The target is UPF0225 protein GCM10010249_42080, from Actinomycetes.

Target sequence: MAGTRLETAAGHNGPMSRRKPRPKPAPAAPAVRPEGPCPCGLPAPYAECCGRFHAGDAKAPTAERLMRSRYSAFVTRDEPYLLRTWSPATRPHAVDFDPDTRWEGLEVLDTTDGTLFHTTGTVTFTARYTHRGEPGALRERSRFEKADGGWLYVDGTFD

Starting minibinder: QEIFYFDKEIPLNNGIVAEVYKSKKGKYELVIFDGEKELKATDSPLSKMDFLEILALIIKKYLLQ

The two are predicted to dock like this:
């Protein structure tokens, strides 16, 4: 999932250093129970699935698993995880979590490469959401690259 | 510091083998050999779920293709 550029509203005092006001902090992220279903849609408890990657106990073994773990990190609003799994070449300054968006599900549609035998890969998926009570979906083809034994998100294209 | 012990060897095509390693905590590692030459190894310890997924990819590459 691609992030959006976030501008910080630092308390700068000069008119030549204008920045947009910092968005209000998002509400506390929904708790994901360790024994509950993983948000990524694989049939495993969160603690045994994406939760291991979020905790730093393991690295995602494929680009698809990284993509799934990043989706779960959007659900839990885990900015540190999203930033550290982002390619340095494309990494934003911060991740903009829309407080009005609730993620409802993930469906992986296709993958290319992205296995232990590759250094690049893609994952095409649909992420469903509600925004202010209205259902929606986004479709993204995400690109990944392998560096230092771990997969990183590069960028994506949308419908 | 987690120590991994040899568990089993899985023969594949053309003399290539996958060696499975397991820790006391139930984590897995895989290393693919062609004779004495290491072709590939998993990048980090795997849960059983991740191990089975990776093993399926290895089988697909070296046994079914």

All structures and binding outcomes here are computer predictions, with designs compared by a model's rating of the interface and not by experiment.

Q: The binder's I54, in its helix, rests against target P61 and L116. What does I54H do?

A: The modelled interface deteriorates sharply, and the binder can no longer be placed reliably. A polar imidazole probably suits this nonpolar patch much less than isoleucine does.

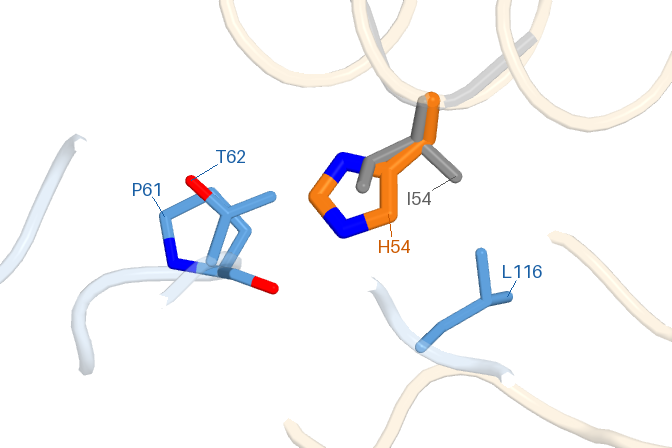
I54H laid onto the earlier pose, with the old side chain gray, the new one orange and target P61, T62 and L116 blue. Only one of the repeated predictions is pictured each time, with dashes for its possible hydrogen bonds; the discussion ignores those that don't recur across predictions.

Q: Further along the helix, K61 lies against target F117. How does K61M fare?

A: It ranks far lower, with no dependable binding pose. Methionine could also cover an aromatic ring, so the contact alone does not explain the loss.

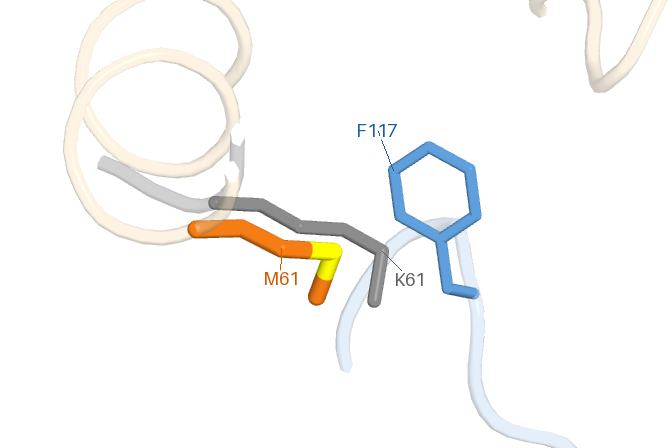
K61M beside target F117.

Q: The binder's helical L57 touches target T115 and L116. What follows from L57A?

A: Predicted affinity is much lower, and the model cannot settle on a complex. Alanine is probably too short to fill the space that leucine occupies.

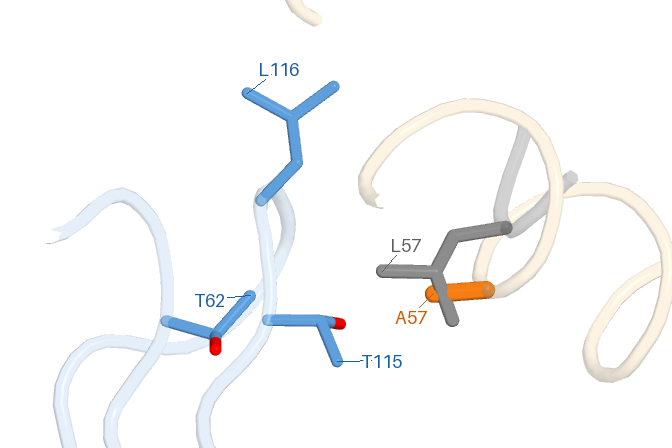
L57A with target T62, T115 and L116.

Q: D43, in a binder loop, forms a salt bridge with target K146 and touches G149. What happens with D43K?

A: The modelled interaction gets much weaker, leaving no trustworthy pose. Reversing the charge likely turns attraction to K146 into repulsion.

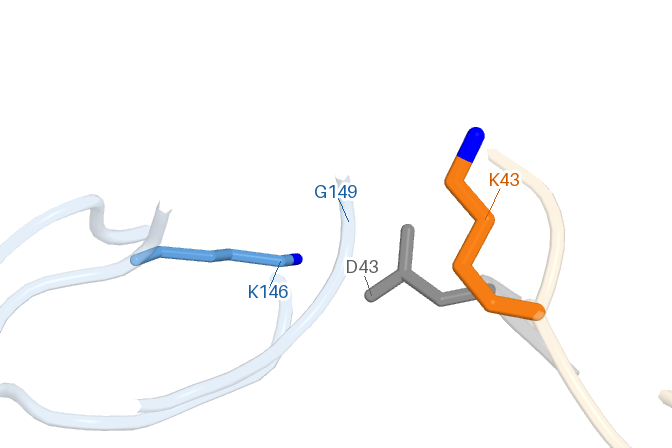
D43K near target K146 and G149.

Q: How does L57I fare, at the binder leucine that meets target T115 and L116?

A: The modelled interface improves greatly, and L57I is carried forward. I57 keeps T115 and touches target F117 in place of L116. Isoleucine has leucine's bulk but branches nearer the backbone, so this result and the alanine one suggest that both size and shape matter here.

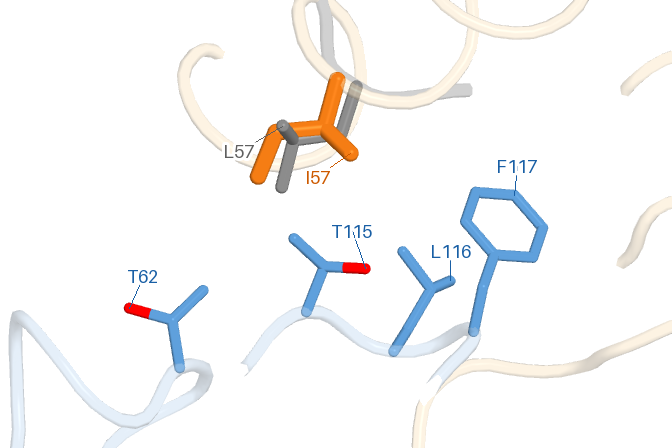
L57I among target T62, T115, L116 and F117.

Q: V31, in the binder's third strand, has no consistent contact with the target. What does adding V31I do?

A: The ranking is essentially unchanged, and valine stays. I31 makes no lasting contact either, so its extra carbon probably has little to offer the interface.

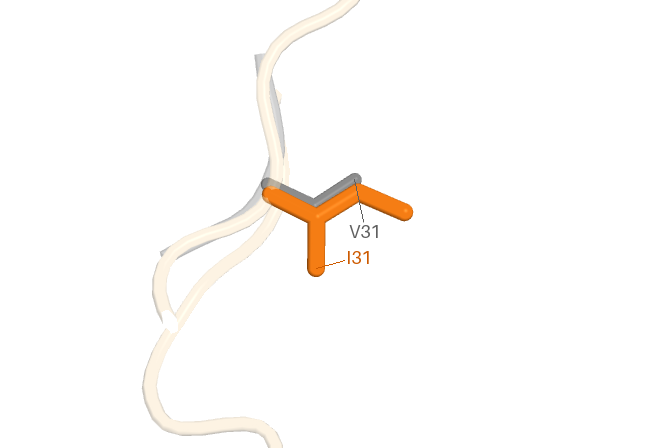
V31I, with no target residue near enough to show.

Q: The binder's helical Y62 sits against target F117. What is the effect of Y62R?

A: The design is far inferior by the score, and its placement becomes uncertain. A flexible, charged arginine is probably a poor substitute for packing between aromatic rings.

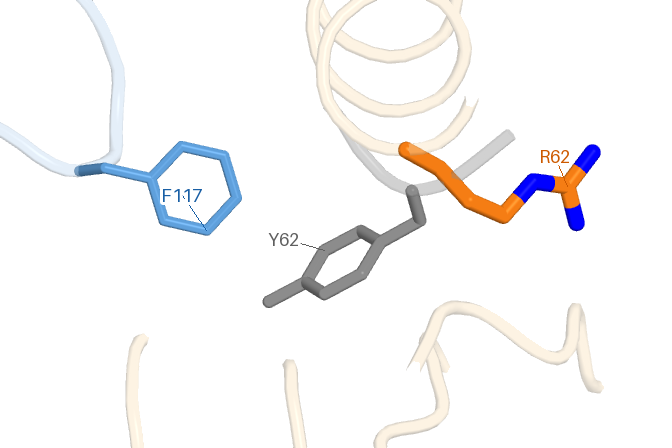
Y62R beside target F117.

Q: K40, in the binder's fourth strand, lies along target L116 and F117. How does K40G compare?

A: It ranks far below the best design so far. G40 only grazes those residues. Binder D43 gains packing against target K146, but binder M49 loses target L42 and I57 loses F117. Lysine's long carbon chain probably helps cover the nonpolar patch, and glycine may also loosen the strand.

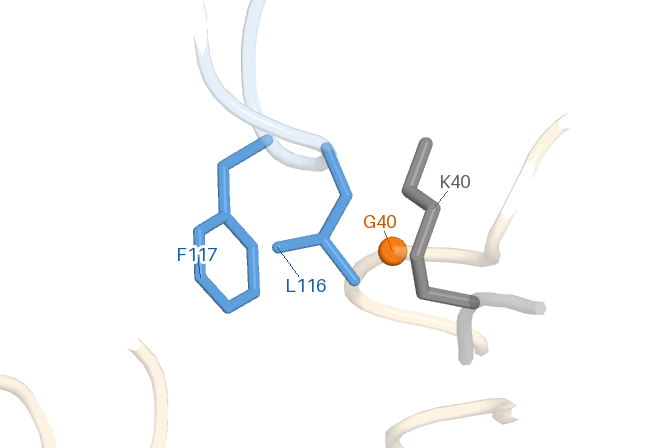
K40G with target L116 and F117.

Q: In the binder's helix, D50 pairs with target R52 and R65 and touches P61, while K61 meets target F117. What do D50I and K61V do together?

A: Predicted affinity is far lower, and no convincing pose emerges. Isoleucine cannot form the aspartate's salt bridges and valine has less reach than lysine, so either substitution could be responsible.

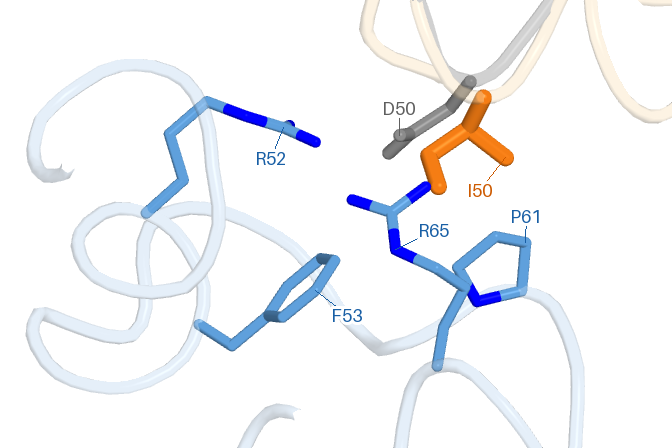
D50I laid onto the earlier pose, near target R52, F53, P61 and R65.

Q: The binder's helical E53, like D50, forms a salt bridge with target R65. What about D50I with E53R?

A: The modelled interface deteriorates severely, with no reliable arrangement of the chains. Removing both acids and adding a positive charge probably conflicts with the target's arginines, though the substitutions' shares cannot be separated.

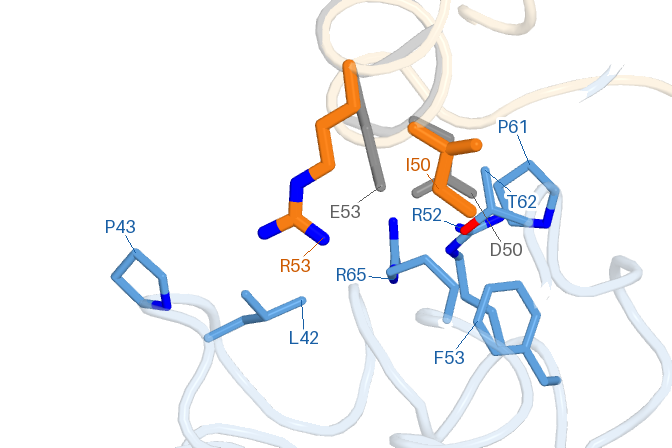
D50I and E53R laid onto the earlier pose, with target residues including R52, P61 and R65.

Q: D50L and K61L put leucine at the binder positions facing the target's arginines and F117, respectively. How does this design rank?

A: Much lower, and the model cannot place it with confidence. Lost salt bridges are again plausible, but K61 changes too, and replacing it alone with methionine is already costly.

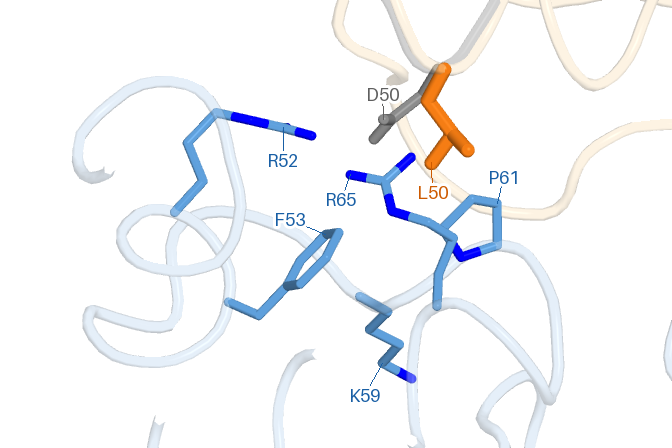
D50L laid onto the earlier pose, near target R52, F53, K59, P61 and R65.

Q: Binder K61 and Y62 both touch target F117. What comes of K61Y with Y62W?

A: The modelled interaction gets far weaker. Y61 still meets F117, but W62 hardly reaches it. The bulkier pair may fit poorly around the ring, although neither substitution is tested alone.

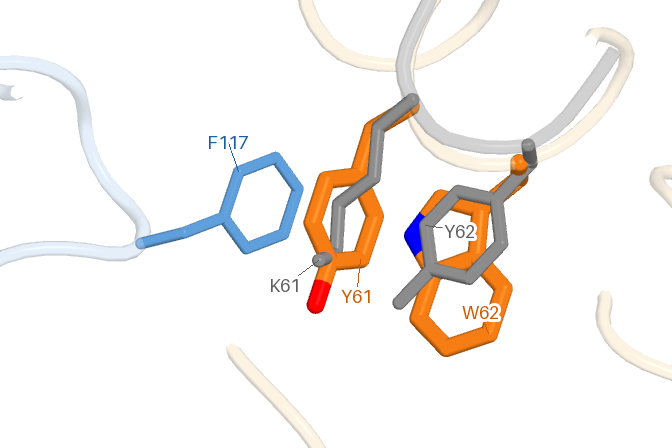
K61Y and Y62W around target F117.

Q: Binder K40 covers target L116 and F117, and Y62 also meets F117. What do K40L and Y62I yield?

A: A design far inferior by the score, without a dependable pose. Both new side chains are nonpolar but shorter, which suggests that hydrophobicity cannot stand in for reach and shape.

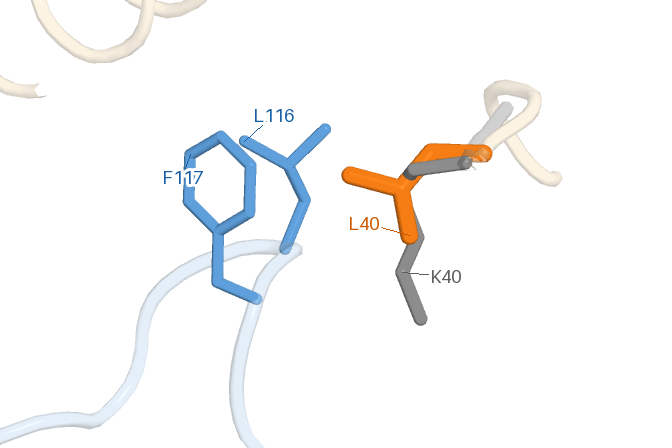
K40L beside target L116 and F117.

Q: Binder K40 and K61 both lie against target F117, with K40 also on L116. How do K40Y and K61W fare?

A: Predicted affinity is much lower. W61 keeps F117, while Y40 touches only L116. Binder I32 loses F117, D43 loses its salt bridge to target K146, and S47 loses its hydrogen bond to target R52. Binder S44 gains contacts with target A58 and K59, and binder K27 approaches the similarly charged R52. Such scattered changes suggest that the rings shift the whole binder.

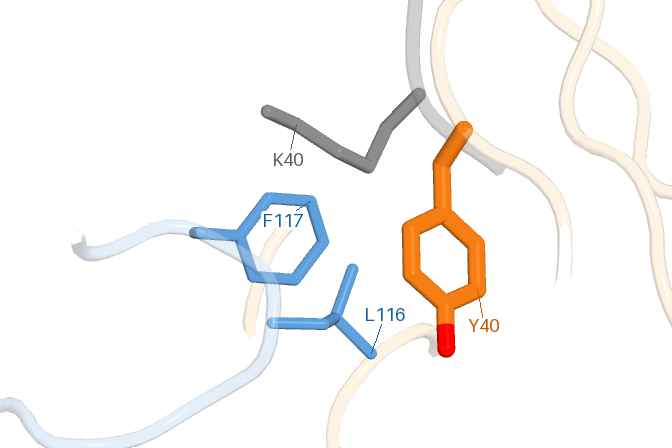
K40Y with target L116 and F117.

Q: Neither L30, in the binder's third strand, nor L63, in its helix, touches the target consistently. What do L30I and L63V do?

A: The design ranks higher, and both substitutions join L57I in the best design so far. Neither new residue makes a steady target contact, so direct contacts do not explain the gain. One or both may adjust the binder's own packing.

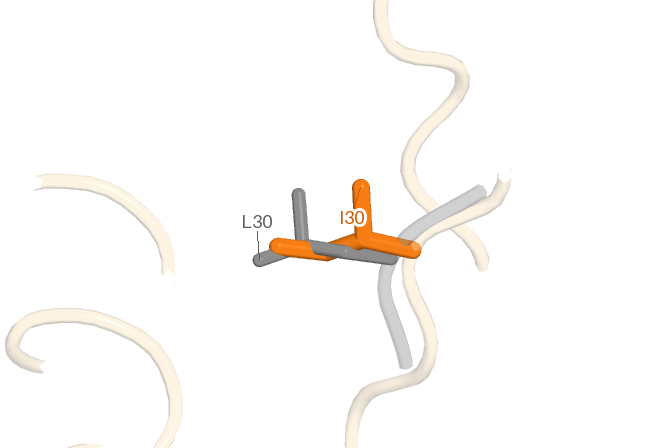
L30I, with no target residue close enough to draw.

Q: Binder K40 now rests on target L116 and F117, hydrogen-bonds to the L116 backbone and sits near the positive target K146. What does K40Y do alone?

A: The modelled interaction gets weaker. Y40 retains only the packing against L116, binder I32 loses F117, and E53 parts from target R65. Binder K27 gains contacts with target E48 and R52, as does S44 with target A58, but these apparently cannot offset the losses.

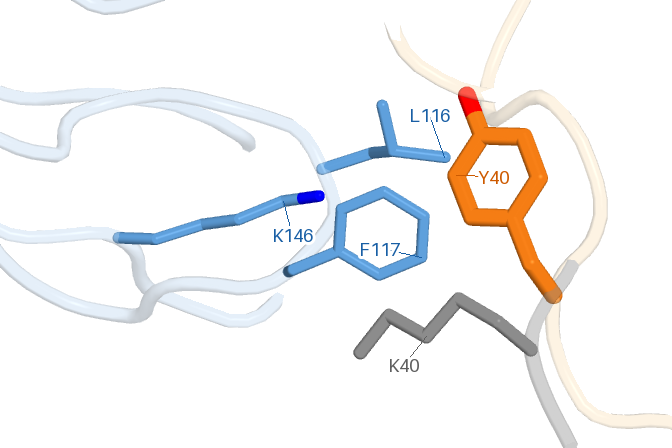
K40Y near target L116, F117 and K146.

Q: The binder's loop residue S44 just brushes target K59, and its helical I58 touches target L116 and F117. What results from S44E with I58L?

A: The modelled interface deteriorates greatly. E44 lies against K59 without a salt bridge, and L58 keeps only F117. Binder I57 loses F117, D43 loses target G149, and K40 is no longer close to target K146. Disturbed helix packing is a plausible cause, but S44E may contribute.

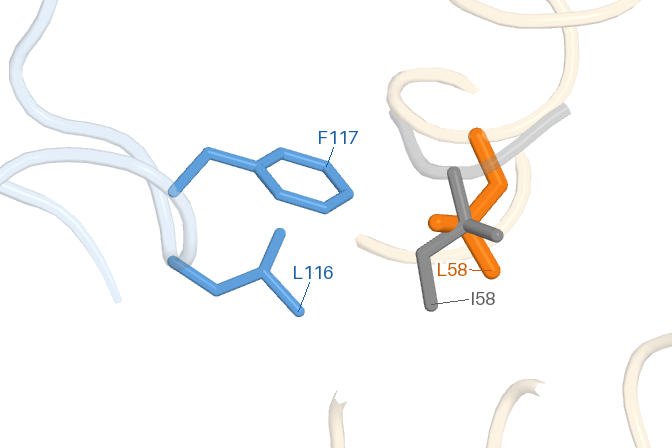
I58L beside target L116 and F117.

Q: K27, in the binder's third strand, has no steady partner on the target. What does K27D do?

A: Predicted affinity is higher, and the substitution is kept. D27 forms a salt bridge with target R52. In the binder's loop, the P45 backbone hydrogen-bonds to R52, while S44 meets target K59 and hydrogen-bonds to its backbone. Binder K40 loses its hydrogen bond to target L116 and its proximity to K146, and E53 stops packing against target R65. The new charge pair probably helps seat the loop.

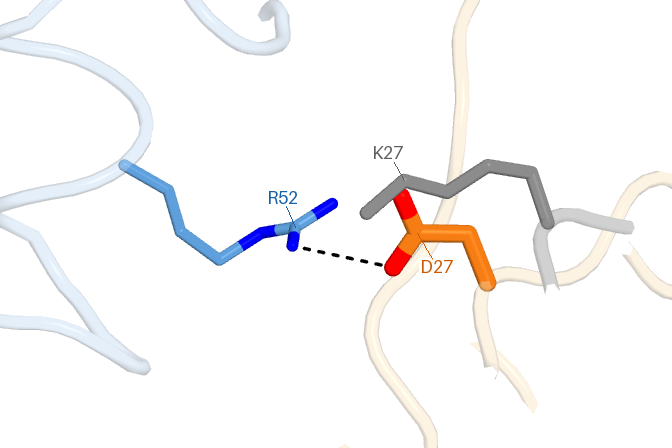
K27D with target R52.

The best design overall carries K27D, L30I, L57I and L63V. It ranks far higher than the start, and its interface is predicted with confidence.

Final sequence: QEIFYFDKEIPLNNGIVAEVYKSKKGDYEIVIFDGEKELKATDSPLSKMDFLEILAIIIKKYVLQ

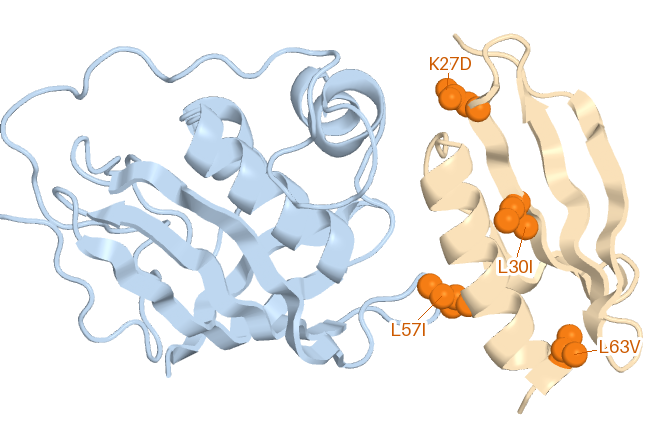
The final complex, with the target pale blue, the binder pale orange and side chains that differ from the start as orange spheres.

The predictions favor a binder that fits closely around the target loop of T115, L116 and F117. Binder I32, I54, I57 and I58 supply branched nonpolar side chains, with isoleucine preferred over leucine at 57. Y62 adds an aromatic ring, and the long lysines K40 and K61 complete the packing. Beyond that loop, binder L46 and I54 cover target P61, and M49 covers target L42 and A44.

They also favor acids facing the target's positive charges: in the final model, binder D27 pairs with R52, D43 with K146 and D50 with R65. The case for D50 is less direct, since it is only replaced alongside other residues.

By these predictions, the binder should avoid histidine at 54, alanine at 57, positive charge at 43 or 62, glycine or tyrosine at 40, and methionine at 61. Every design that adds larger rings around target F117 ranks lower, so fit there appears to count for more than added bulk.